Scientist: A tryptophan sits among the methionines of this helical site. What protein is it in, and what binder do we start from?

Colleague: The target is a regulator of cell morphogenesis and NO signaling from Pseudomonadota, possibly just one domain. Every structure and outcome here is a prediction, with no binding measurements behind it.

Scientist: Then here is the target: MHPLVTELIQKWQKIPDSNLIDHILVRYHEKHRLQLVQLIALSERVEVVHAKHPLCPTGLTQHLKCMEQDLISHMLKEENILFPMIRSGWKDMALATIRMMMYEHEQHNESLDTLLLLTHELSLPKDACQIWLKLYEGIQELYKDLVEHIALENSILFNY

And the starting minibinder, 63 residues long: MTKSSKNFRRMLRRLRRYARNGKPMSPDEVRRILKEAMSSRFSKRERRLLVSLIFIIFFRRRR

Structure prediction before any mutation:
């Protein structure tokens, strides 16, 4: 995990901020919106079908809905205010906004910890159905993507 | 010195009107007002304050 994030940061470090913003919007912002819609639907089904299973990730659907609401609000602030300012070379006029976004990234990291708690570290039971498998594979992908997304913003775009 | 004060006060009145509505600004309104705040006749200090105010008005329901 650490070496892959380090390599990702090194790859983007010398590329203009505007190009990194273009990448973040498609690779992470658009993708997260699609990921969360799918994960919420899968989670609803797993919680209904396996409600009595001792390893059921009870509470996961509500947590994913909160994550979706929080992440969409966070990304809209970046898309409508902060990224246009960064593209214009105006980071020094957005320092309060940058600090708010970095604080929200800490909240997103806590939300990822809660995902691991609710899913028992993404441990699939031996009798897991295909929907349960898809759910946990999708959560692992979201986890990795969000870690990368936060690292690119914190280490490169929000660095003054 | 004083010309930017007039433009700044006019912009503050516009932002106060949005705040009084009790409804958040739309993304299109945010883009339009942000472009005006960034483009022009405001001092560096005034622009920083305007950006902070636009951010607060756009996301006032966070608190």

How do they meet?

Colleague: The binder's second and third helices form the interface. Its Val30, Leu34 and Phe58 gather around target Ile81, while Phe55 rests against target Lys77, Ile81, Thr97, Met100 and Met101. Binder Met38 lies on that tryptophan, Trp90. Each design is compared with the parent, the best so far.

Scientist: What does Arg63Asn do at the binder's tip?

Colleague: Predicted binding is essentially unchanged, so the parent stays. The arginine has no lasting contact, and the asparagine only grazes target Ser73. Binder Phe58 picks up target Leu76 and Lys77, to no evident benefit.

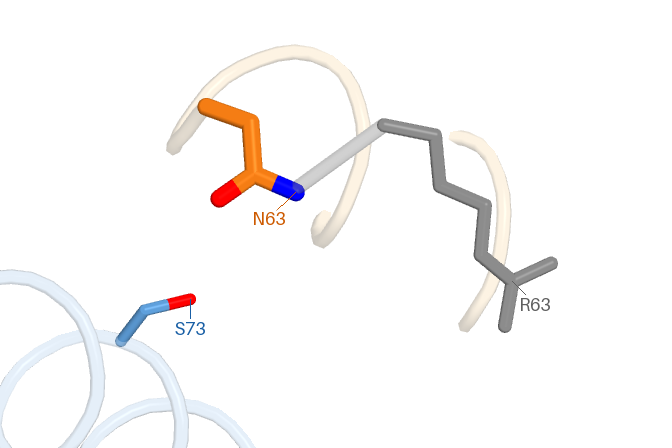
Arg63Asn near target Ser73, with the old binder overlaid on the new pose; close-ups show old side chains gray, new ones orange and target residues blue. Here and below, any dashes link polar atoms that lie close in one sampled model; a bond that most other predictions lack is treated as absent in the text.

Scientist: And Val51Ile + Phe59Leu + Arg62His, in the third helix?

Colleague: That ranks lower. In the parent, Val51 touches target Met85, Phe59 covers target Leu76, Lys77 and Ile81, and Arg62 is mostly free. The variant cannot be placed reliably, and no single edit can be blamed.

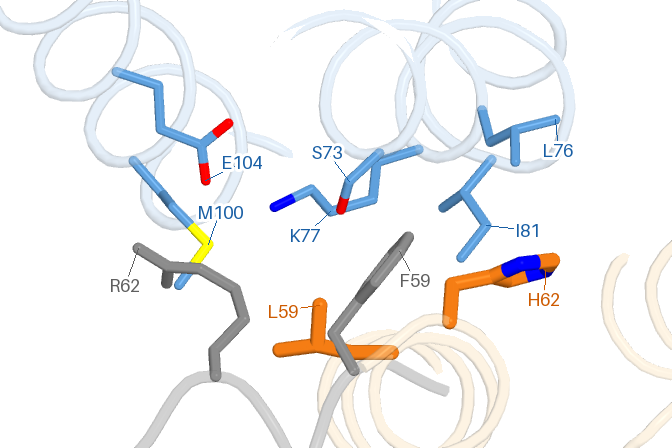
Phe59Leu and Arg62His with target Ser73, Leu76, Lys77 and Ile81.

Scientist: What about Lys44Leu + Arg47Tyr + Arg62Lys?

Colleague: It is predicted to weaken binding. Lys44 normally leans on target Met93, which Arg47 brushes. Removing their positive charges near target Asp92 may hurt, but the new pose is too uncertain to tell.

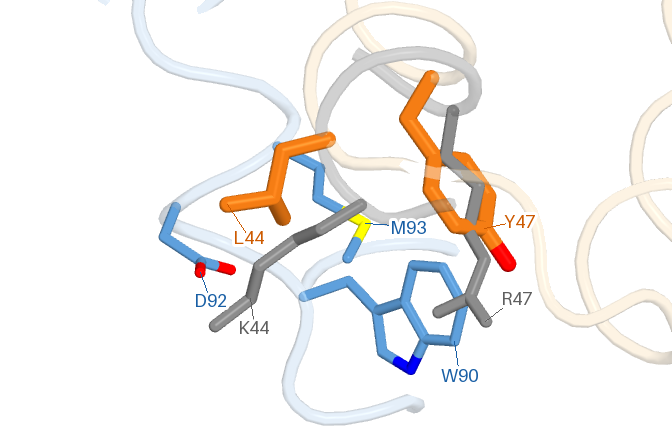
Lys44Leu and Arg47Tyr overlaid on the parent's pose, by target Trp90, Asp92 and Met93.

Scientist: Suppose Phe59Leu comes alone.

Colleague: It ranks about level, and the parent stays. Leucine keeps only target Lys77, while neighboring Phe58 takes up target Leu76 and Lys77. The ring at 59 seems dispensable.

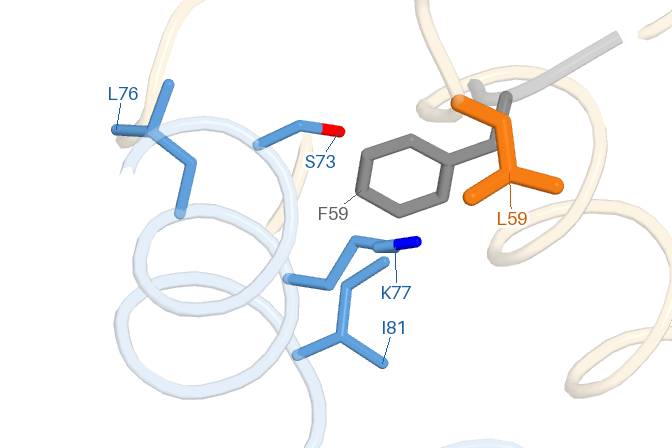
Phe59Leu with target Ser73, Leu76, Lys77 and Ile81.

Scientist: How does Arg48Asn fare?

Colleague: A predicted loss. Arg48 lies along target Met93 and hydrogen-bonds to the backbone of target Asp92. Asparagine is probably too short for that, though its pose is unresolved.

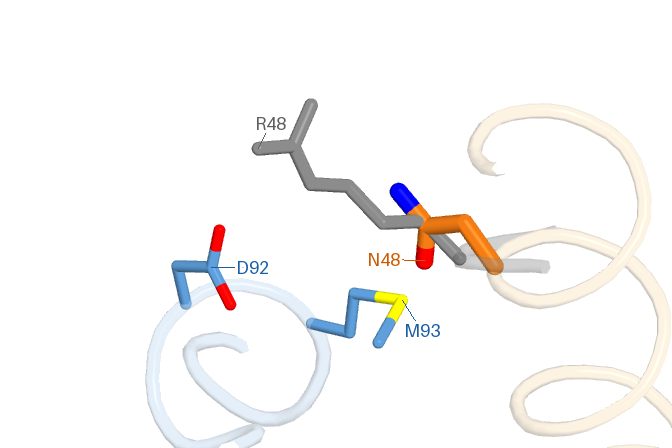
Arg48Asn beside target Asp92 and Met93.

Scientist: And Met38Phe, in the second helix?

Colleague: It is expected to reduce affinity. Flexible methionine can mold itself to target Trp90, and a rigid ring may not fit there. No dependable pose emerges to check this.

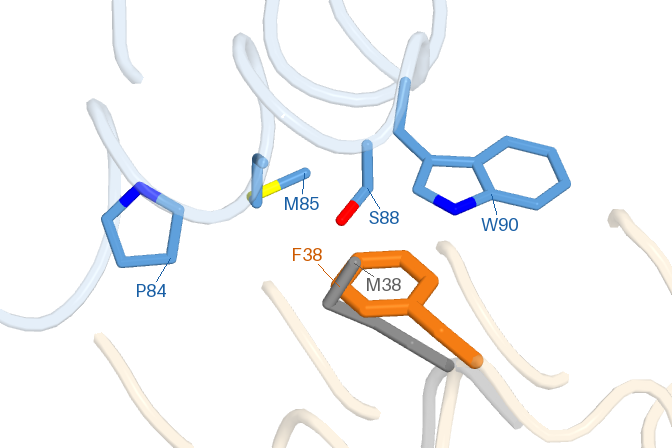
Met38Phe with target Pro84, Met85, Ser88 and Trp90.

Scientist: What happens with Phe59Ala?

Colleague: It is predicted to strengthen binding and becomes the parent. Alanine keeps just target Lys77, Phe58 spreads onto target Leu76 and Lys77, and Val30 reaches target Asn80. Phe58 gains the same contacts with leucine at 59, so they cannot be the whole explanation. Perhaps less bulk lets the helices settle.

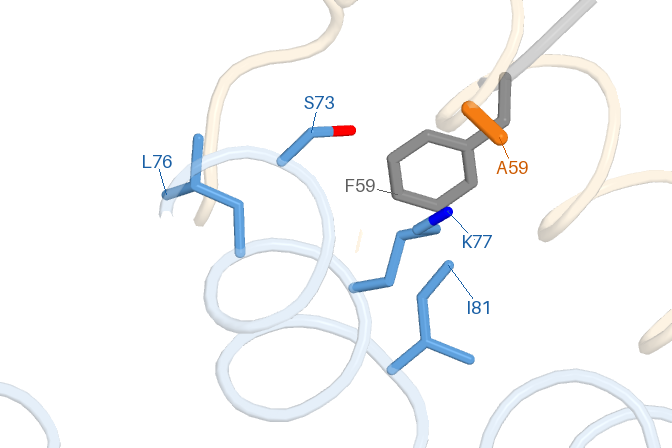
Phe59Ala with target Ser73, Leu76, Lys77 and Ile81.

Scientist: How about Val30Leu + Leu34Phe + Phe58Ile?

Colleague: A large predicted loss, with no trustworthy pose. In the parent, Val30 meets target Asn80, Leu34 meets target Ile81, and Phe58 spans both, plus Leu76 and Lys77. Reshaping them together may spoil a close fit.

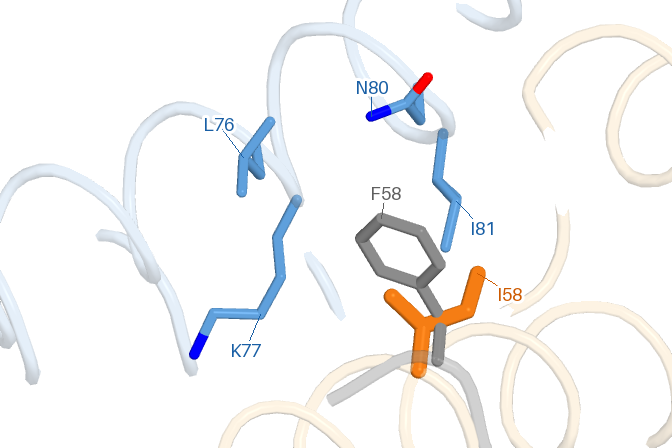
Phe58Ile overlaid on the parent's pose, by target Leu76, Lys77, Asn80 and Ile81.

Scientist: And Lys44Arg + Arg48Thr + Phe55Val?

Colleague: It is inferior by the score. Lys44 and Arg48 both rest on target Met93, and valine could hardly replace the Phe55 ring against target Ile81, Met100 and Met101. The pose is uncertain, though, and the edits' effects cannot be separated.

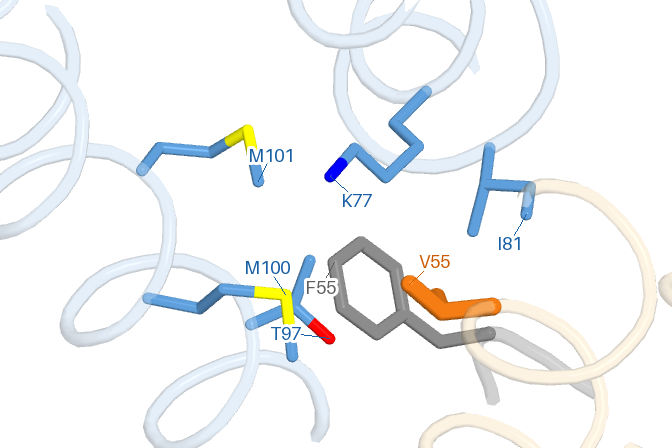
Phe55Val with target Lys77, Ile81, Thr97, Met100 and Met101.

Scientist: What does Phe58Trp give?

Colleague: It ranks far lower. Phenylalanine fits among target Leu76, Lys77, Asn80 and Ile81, whereas tryptophan yields no clear placement. I infer that its larger ring is too much for that space.

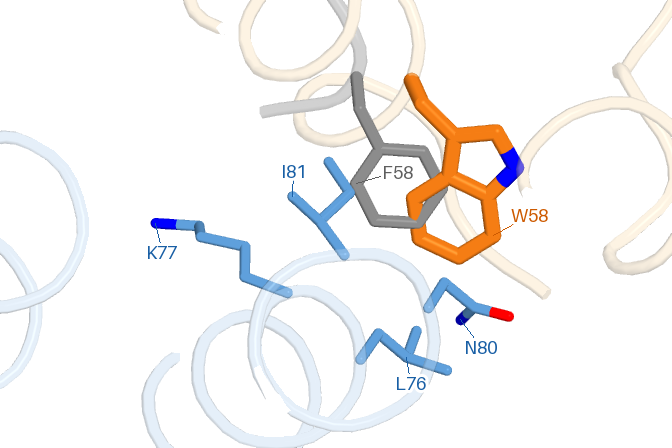
Phe58Trp with target Leu76, Lys77, Asn80 and Ile81.

Scientist: And Pro27Phe + Leu34Phe + Ile54Leu?

Colleague: That is expected to reduce affinity sharply. Pro27 skims target Asn80, while Leu34 presses on target Ile81 and Ile54 grazes it. The variant's pose is unreliable. Leu34Phe appears in another large predicted loss, which makes it suspect, but it is never isolated.

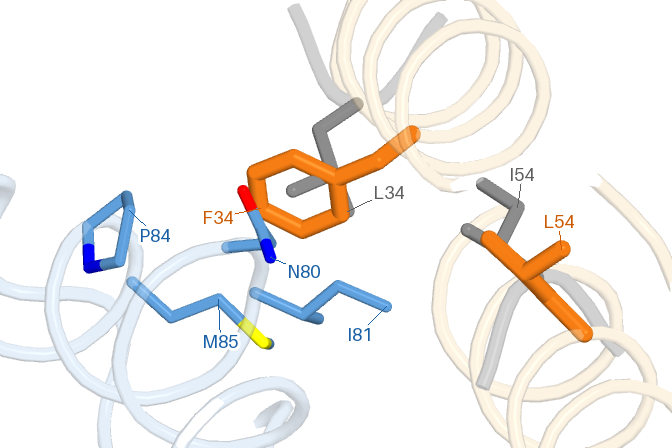
Leu34Phe and Ile54Leu with target Asn80, Ile81, Pro84 and Met85.

Scientist: What comes of Ala37Ile, in the second helix?

Colleague: It ranks lower. Neither side chain holds a contact with the target. Binder Val30 loses target Asn80 and Arg47 gains target Met93, so the added bulk may shift the binder's helices.

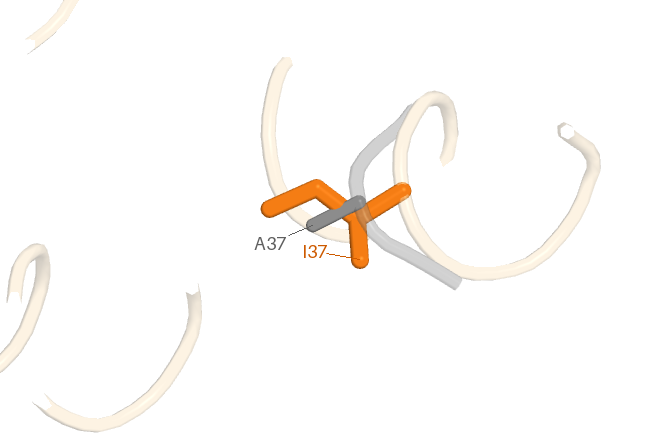
Ala37Ile, with no target residue near enough to draw.

Scientist: And Ala59Trp?

Colleague: Binding is predicted to weaken. Tryptophan reaches only target Lys77, as alanine does, and Arg47 gains target Met93. Those contacts don't explain the loss, but it fits a preference for little bulk at 59.

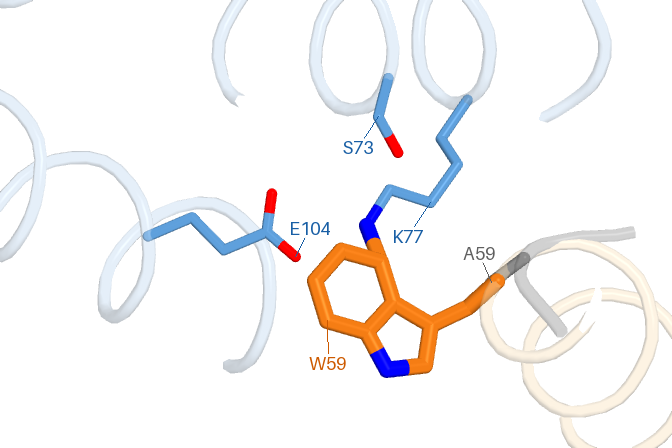
Ala59Trp with target Ser73, Lys77 and Glu104.

Scientist: How does Val30Ile + Lys44Ser + Phe58Gln compare?

Colleague: It is far inferior by the score and has no convincing pose. The edits disturb contacts with target Asn80 and Met93, and put a polar amide where Phe58 covers target Leu76 and Ile81. That seems a poor match, though any of them could contribute.

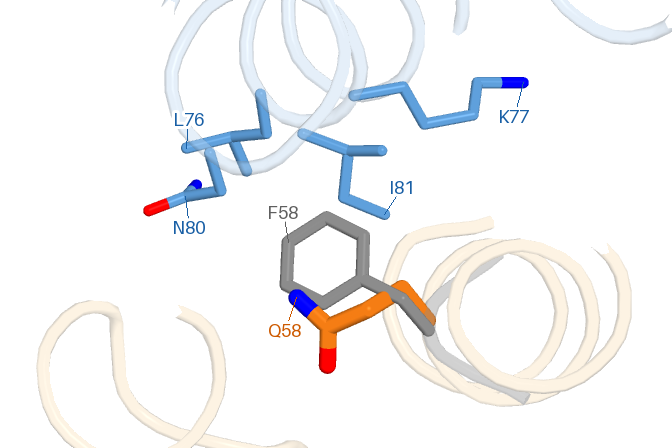
Phe58Gln overlaid on the parent's pose, by target Leu76, Lys77, Asn80 and Ile81.

Scientist: What about Pro27Asp + Lys44Arg + Arg62Phe?

Colleague: A large predicted gain, making this the parent. Where proline only skims target Asn80, Asp27 hydrogen-bonds to it, as binder Arg31 now does too. Arg44 keeps target Met93 and adds a salt bridge to target Asp92. Phe62 settles on target Ser73 and Leu76, which arginine hardly reaches. Meanwhile Arg47 gains target Trp90, and Met38 loses target Met93. Each edit suits its surroundings, but none can be credited alone.

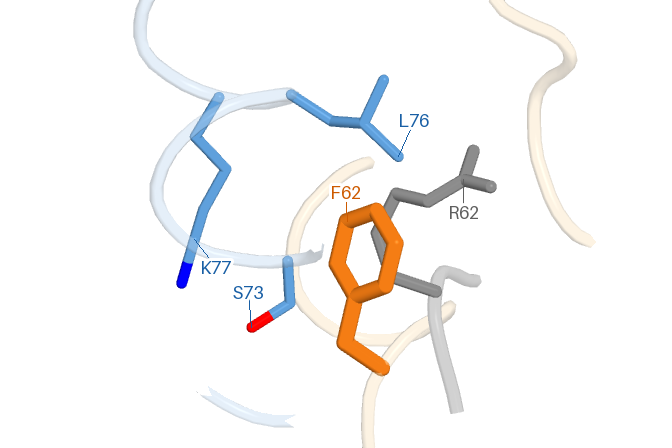
Arg62Phe with target Ser73, Leu76 and Lys77.

Scientist: And Arg47Lys, in the third helix?

Colleague: It is expected to enhance affinity and is carried forward. Arginine touches target Trp90 and Met93, lysine keeps only Met93, and binder Met38 regains Met93. The slimmer side chain may leave the methionine more room.

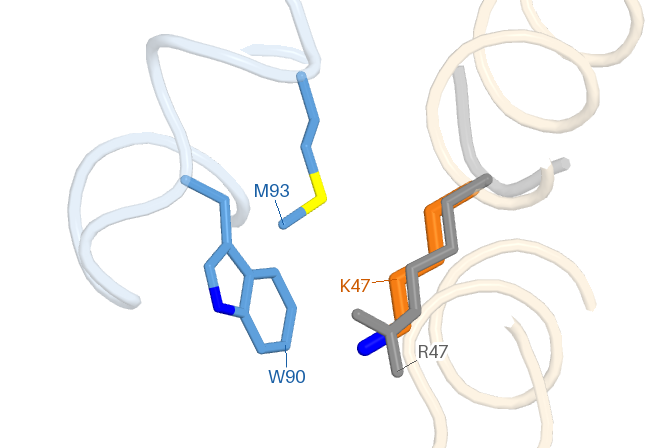
Arg47Lys beside target Trp90 and Met93.

Scientist: What does Met38Arg do?

Colleague: It ranks much lower. Methionine nestles among target Met85, Trp90 and Met93. Arginine keeps Trp90 and hydrogen-bonds to target Ser88, and Lys47 also reaches Trp90, but position 38 loses both methionines. The new bond apparently cannot pay for putting a charge in that nonpolar patch.

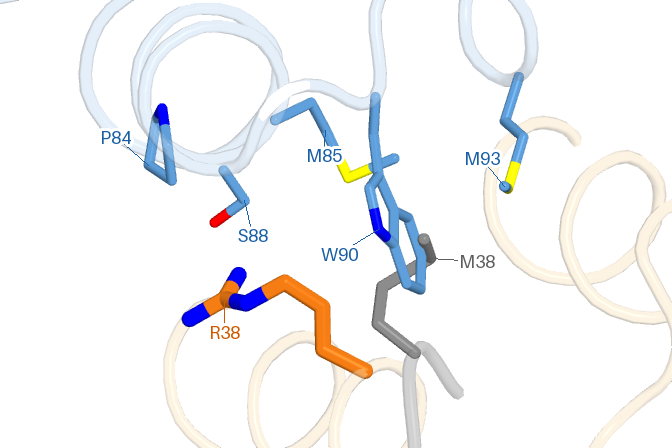
Met38Arg with target Met85, Ser88, Trp90 and Met93.

Scientist: Which design is best overall?

Colleague: The one carrying Pro27Asp + Lys44Arg + Arg47Lys + Phe59Ala + Arg62Phe. It ranks far higher than the start, and its interface is predicted with confidence.

Its sequence is: MTKSSKNFRRMLRRLRRYARNGKPMSDDEVRRILKEAMSSRFSRREKRLLVSLIFIIFARRFR

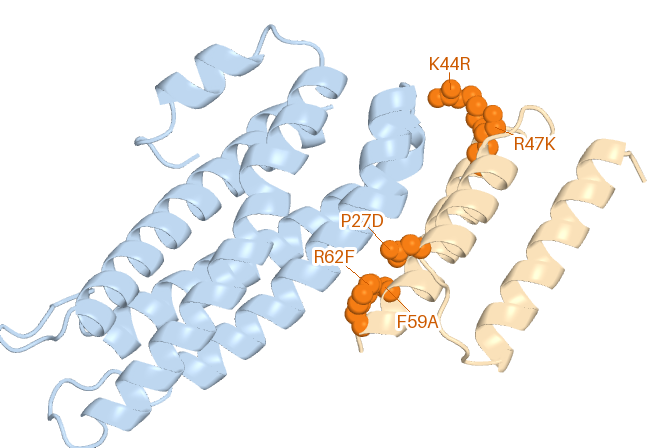
The final complex, with the target pale blue, the binder pale orange and side chains that differ from the start as orange spheres.

Scientist: So what does this target want from a binder?

Colleague: The predictions favor a closely fitted nonpolar center: binder Phe55 and Phe58 against target Lys77 and Ile81, with Val30, Leu34 and Val51 along target Asn80, Ile81 and Met85. Flexible Met38 suits the patch around target Trp90. Long, positive side chains suit the edge by target Asp92 and Met93, with arginine at 44 and 48 and lysine at 47. Hydrogen-bonding partners for target Asn80, at 27 and 31, and a ring at 62 on target Leu76 also feature in the best design, though their separate worth is unknown.

The predictions favor keeping alanine at 37 and 59. They argue against phenylalanine or arginine at 38, a short side chain at 48, and replacing Phe58, even with a larger aromatic ring.